User: The target is copper resistance protein NlpE from Lacibacter, possibly a single domain of it.

Target sequence: MRQAQQLIKALPILLSLFVFSCNNETEKADTKTDTIAVPPTSADDPAHFCYEFINNRDTVMLELVVGPDDMVSGDLLYQLAGKDRNKGTIKGVLHNDTVLADYTFMSEGKQSVRELTFLKKDSSLTEGYAAMEEKDGKMQFKSGVIPSYNGLKLILTNCKN

Starting minibinder sequence: QEFFDLSDEEVLRYFEEFLREELGDDYADNILDAVDGDAEMARKYIKYMGFSRSFERYLEEVL

All structures and shifts in binding discussed here are computed, with no measurement to confirm them. Can M41F/M49E in the binder be regarded as beneficial for engaging the target?

Model: Yes, it is predicted to be beneficial, and this variant becomes the parent sequence. Both positions lie in helix 3. M41 touches only target M132, whereas the F41 ring also reaches E133, E134 and M139.

M49 rests against target R114, M132 and M139. E49 gives up M132 but forms a salt bridge with R114, hydrogen-bonds to N86 and meets F105, keeping its backbone bond to K83. A carboxylate plausibly suits this partly polar, positively charged spot, though neither change is tested alone. Elsewhere, binder A34 gains a backbone pairing with target M132, while binder N30 loses its bond to target N150.

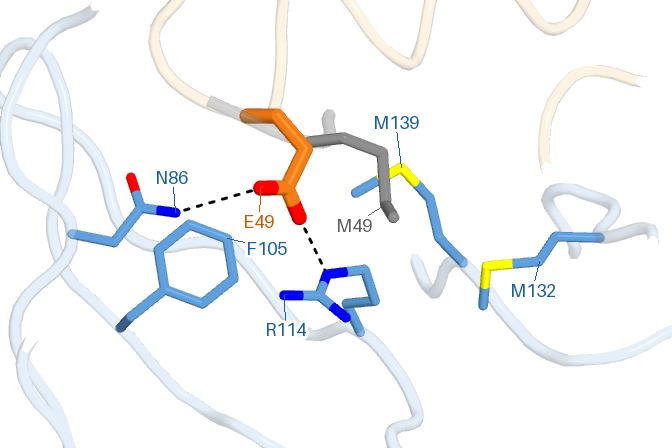
M49E is shown with the old side chain gray, the new one orange, and target N86, F105, R114, M132 and M139 blue. In every panel, a dashed line is a polar contact in that particular model; some don't hold up in repeat predictions, and the text doesn't count them.

User: Is F41R/F51A predicted to be the better binder?

Model: No, it is predicted to be far worse, with no reliable complex. In the parent sequence, F41 lies against target M132 and M139, and F51 in helix 4 leans on target K83. Putting a charge beside the methionines or removing the ring beside the lysine could each cost nonpolar packing.

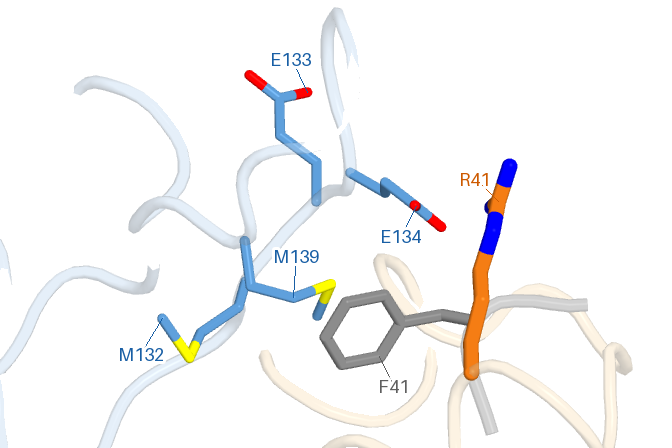
F41R is shown with target M132, E133, E134 and M139.

User: What does L23M/Y27L/E49V/S54P do to affinity?

Model: It sharply reduces predicted affinity, and the binder's placement becomes uncertain. Binder L23 normally touches target G82, Y27 meets target L80 and L152, and S54 bonds to the G82 backbone. Valine cannot replace the E49 salt bridge, and proline lacks the S54 hydroxyl and may distort helix 4, so several causes are possible.

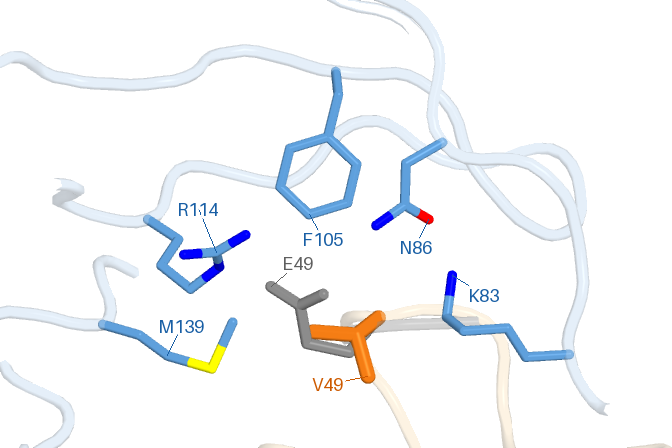
E49V is laid onto the parent pose near target K83, N86, F105 and R114.

User: Does E49S/G50P improve complementarity at the interface?

Model: No, modelled binding worsens greatly, leaving no dependable pose. Serine is probably too short to reach the partners of E49. G50, in the loop after helix 3, pairs backbone to backbone with target D84, and proline's rigid ring may prevent that geometry.

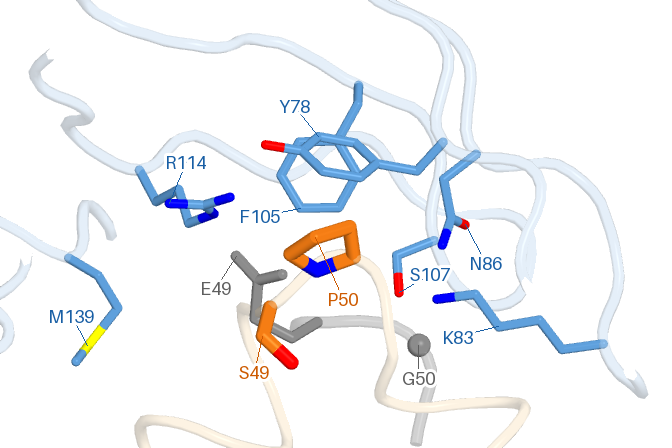
E49S/G50P is shown with target residues including K83, N86, F105 and R114.

User: Can E49W/G50K be regarded as beneficial?

Model: No, it is predicted to be highly detrimental. Tryptophan removes the charge facing target R114, and lysine adds a long side chain where glycine approaches target D84. Crowding is plausible, but there is no trustworthy structure to show it.

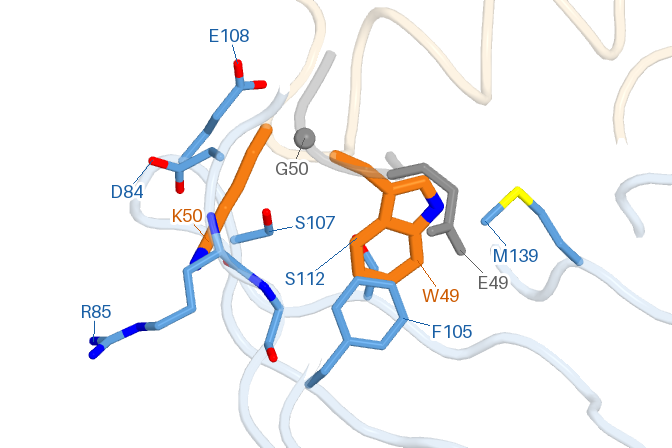
E49W/G50K is overlaid on the parent pose near target D84, N86, F105 and E108.

User: Is K44T/G50H expected to bind better?

Model: No, it is expected to bind far worse, with no settled pose even though E49 remains. Threonine gives up the salt bridge from K44 in helix 3 to target E134. Histidine may disturb the backbone bond to target D84, consistent with the other replacements of G50.

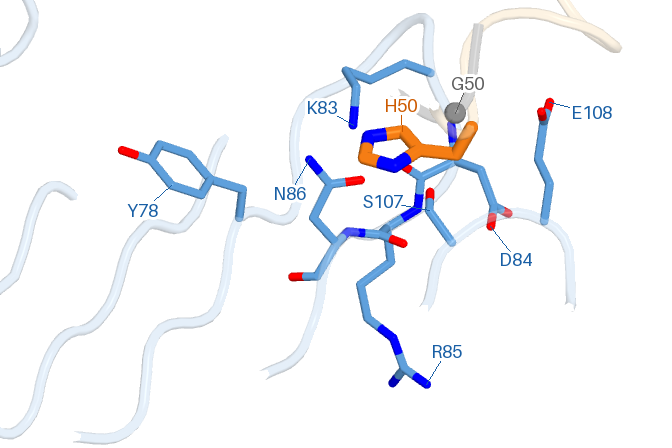
G50H is laid onto the parent pose near target K83, D84, R85 and N86.

User: How does Y27F/A34I/Y45W/E49D affect affinity?

Model: Computed affinity falls steeply, and no clear binding mode emerges. Aspartate keeps the charge of E49 but may fall short of target R114 and N86. Isoleucine adds bulk where A34 in helix 2 meets the target M132 backbone. Binder Y27 also loses its hydroxyl, and Y45, which only grazes the target, grows larger, so the cause is unresolved.

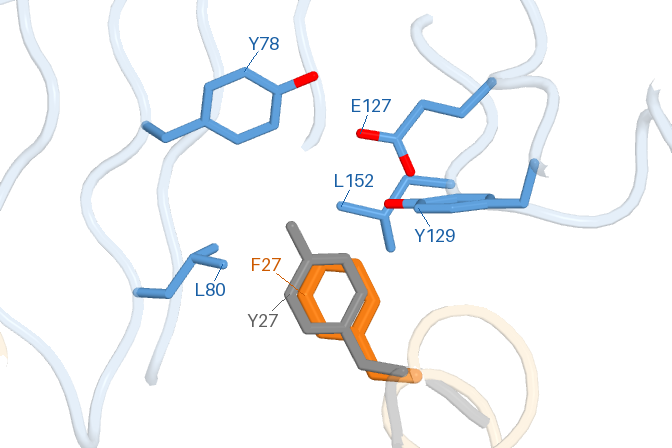
Y27F is overlaid on the parent pose near target L80, Y129 and L152.

User: Does F41Y/E49L give a better fit to the target?

Model: No, predicted binding is much worse, without a credible pose. Leucine could offer packing against target F105, but no polar bonds to R114 or N86. Tyrosine adds a hydroxyl to the ring beside target M132 and M139, which may carry its own cost.

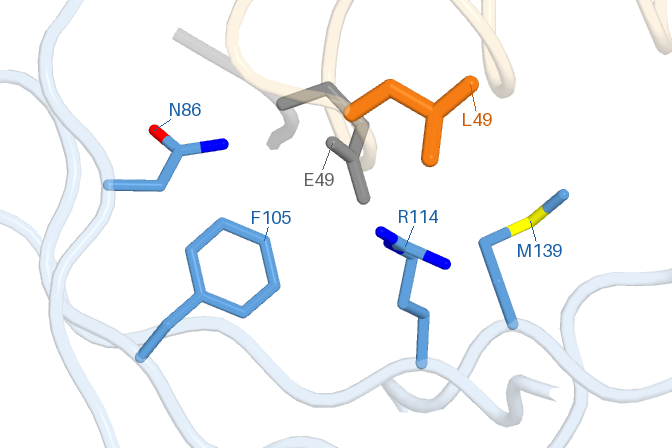
E49L is shown with target N86, F105, R114 and M139.

User: Is L23F/D33A/F41I/Y48I beneficial for engaging the target?

Model: No, it is predicted to make little difference, so the parent sequence stays. F23 in helix 1 adds target K83 to the G82 contact, while A33 in helix 2, like D33, only brushes target A130 and A131. I41 keeps target E133 and M139 but loses M132 and E134. In helix 3, I48 lies against target F105 and S112, where Y48 touches M139 and bonds to S112 through its backbone. Gains and losses may roughly cancel.

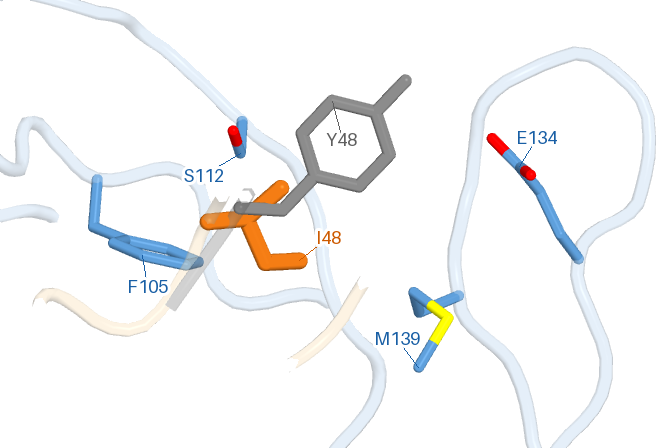
Y48I is shown with target F105, S112, E134 and M139.

User: Is K44E/Y45L/E49Q/R53I predicted to be the better binder?

Model: No, it is predicted to be far worse and cannot be placed reliably. Binder K44, E49 and R53 form salt bridges with target E134, R114 and D84, respectively. This variant removes those pairings, and E44 may repel E134. Y45 makes only faint contact, so the lost charge matching seems the likelier explanation.

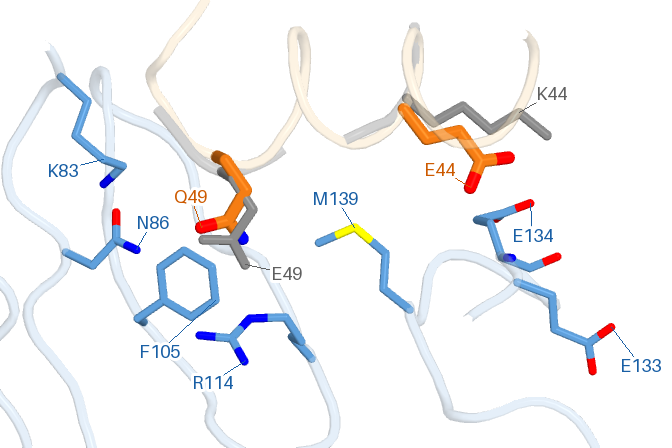
K44E/E49Q is laid onto the parent pose near target N86, R114 and E134.

User: What does Y27F/N30Q/F41L/E49Q do to affinity?

Model: It greatly lowers expected affinity and leaves the complex ill-defined. Glutamine has about the reach of E49 without its charge, which hints that pairing with target R114 matters. However, the packing of Y27, N30 and F41 against target L80, Y129 and M132, respectively, may suffer too.

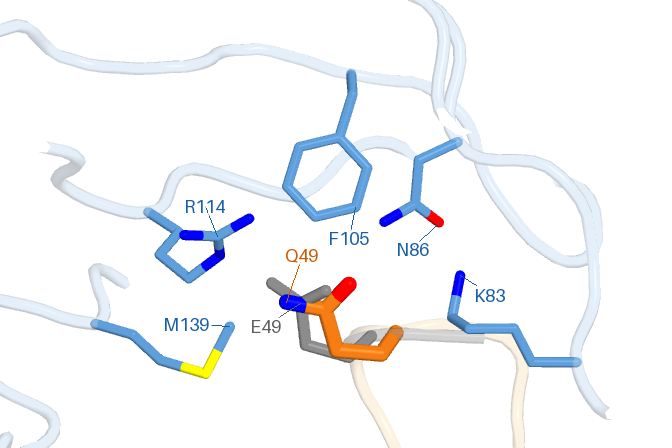
E49Q is overlaid on the parent pose near target K83, N86, F105 and R114.

User: Does F18E/N30E/K47R/F51H improve complementarity?

Model: No, computed binding worsens markedly, with no convincing arrangement. F18 in helix 1 hardly reaches target G82, so a charge there might instead upset the binder's fold. N30E adds charge beside target Y129, K47R alters the side chain against target K110, and F51H puts a more polar ring against target K83. Their effects cannot be separated.

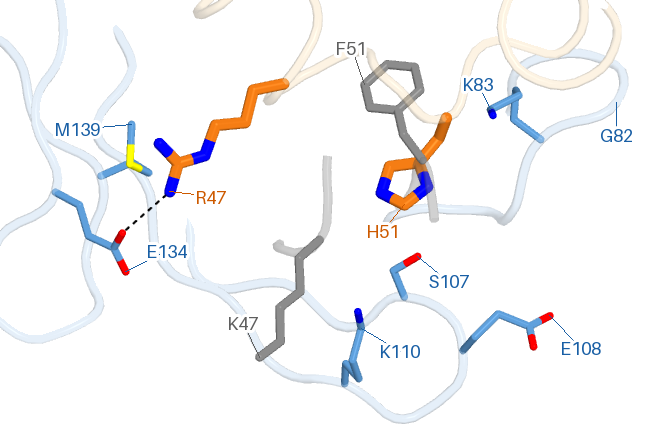
K47R/F51H is shown with target residues including G82, K83, E108 and K110.

User: Can L23F/D33A/K44L/Y48R be regarded as beneficial?

Model: Yes, it is predicted to be beneficial, and it becomes the parent sequence. F23 again extends from target G82 to K83, and position 33 stays marginal. L44 keeps contact with target E134 but loses the salt bridge, which therefore appears dispensable. R48 retains target M139 and trades the backbone bond to S112 for packing against it, while its long, polar side chain bonds to the G137 backbone.

Binder E22 also gains a salt bridge with target R57, and N30 regains its bond to target N150, though Y27 loses target L152. Since L23F/D33A also occurs in the variant that makes little difference, positions 44 and 48 or keeping F41 may matter, but none is isolated.

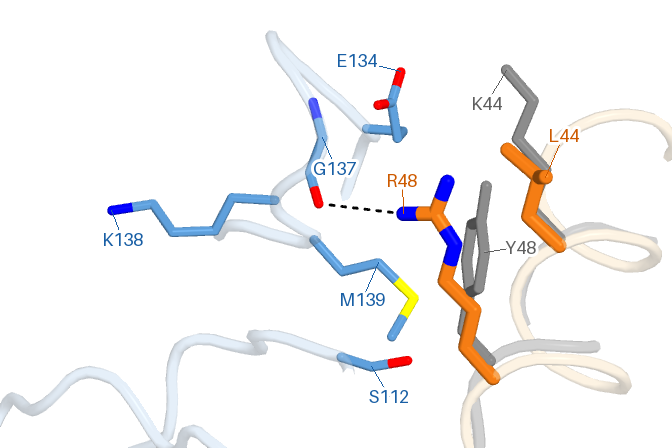
K44L/Y48R is shown with target S112, E134, G137, K138 and M139.

User: Is F23L/L44E/R48P/E49K expected to bind better?

Model: No, it is expected to be far worse, and its pose is unreliable. K49 would bring a positive charge toward target R114, and E44 a negative one toward target E134. Proline removes the side chain that bonds to target G137 and may disrupt helix 3, while L23 probably gives up target K83.

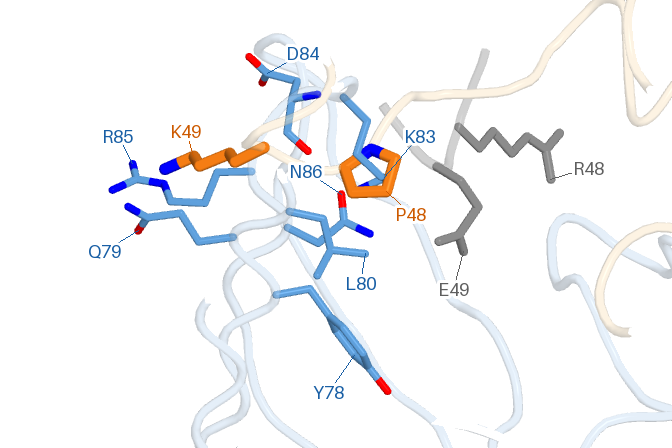
R48P/E49K is laid onto the parent pose near target L80, K83, D84 and N86.

User: How does F23W/A34I/D36N/F41Y affect affinity?

Model: Predicted affinity drops sharply, with no well-defined complex. D36, in the loop after helix 2, touches target A131 and forms a salt bridge with K142 that asparagine cannot keep. The other changes enlarge side chains already against target G82, K83 or M132, so crowding may contribute.

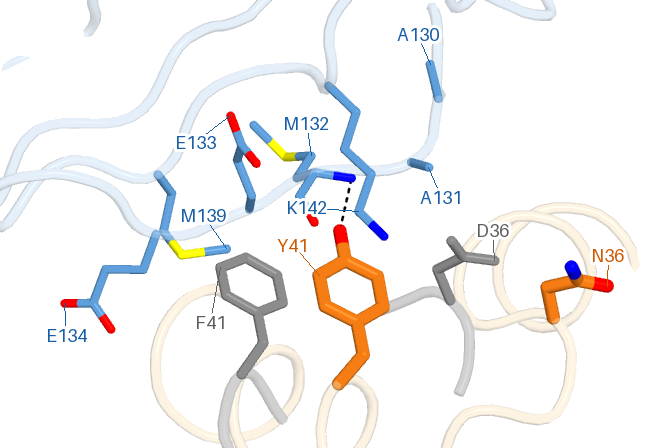
D36N/F41Y is shown with target residues including A131, M132, M139 and K142.

User: Does R48Y/E49T improve complementarity?

Model: No, modelled binding is far worse, and no dependable pose results. Restoring Y48 probably forfeits the bond to target G137, but the previous parent sequence accommodates that tyrosine. Suspicion therefore falls more on threonine, which lacks the reach and charge that E49 offers target N86 and R114.

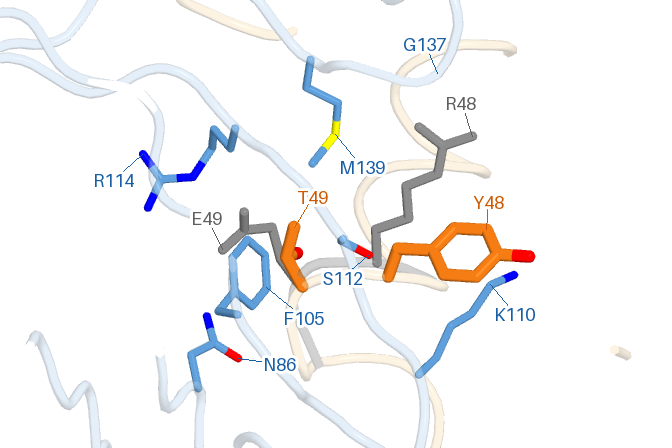
R48Y/E49T is overlaid on the parent pose near target N86, S112, R114 and G137.

User: Which design is best overall, and what does this target want from a binder?

Model: The best carries L23F/D33A/M41F/K44L/Y48R/M49E. It is predicted to bind far better than the start, with a confidently modelled interface.

Final sequence: QEFFDLSDEEVLRYFEEFLREEFGDDYADNILAAVDGDAEFARLYIKREGFSRSFERYLEEVL

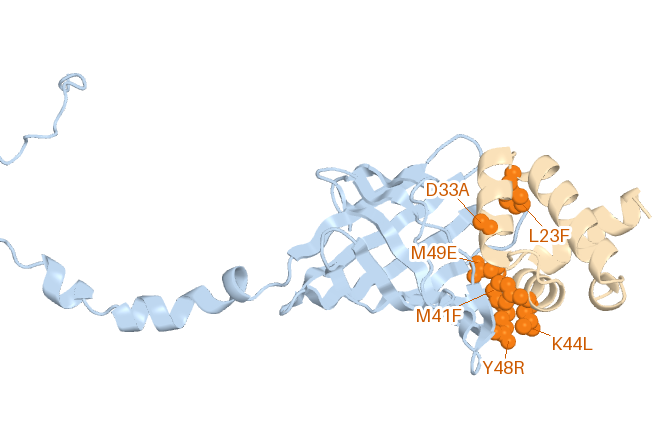
The final complex shows the target in pale blue, the binder in pale orange and side chains that differ from the start as orange spheres.

The predictions favor glutamate at binder position 49, reaching target R114 and N86, followed by glycine at 50 against the target D84 backbone. Around these, they favor nonpolar packing: F41 against target M132 and M139, F23 and F51 against target K83, and a small A34 beside target M132. The best design also pairs binder E22, D36 and R53 with target R57, K142 and D84, respectively, and places a long hydrogen-bond donor at 48 toward target G137. Positions 33, 44 and 48 allow some variation.

The predictions disfavor replacing E49 or G50, enlarging A34, losing F51, putting a polar group at 41 or facing target E134 with an acid at 44. Every variant combines changes, so these preferences are inferences, best supported at positions 49 and 50.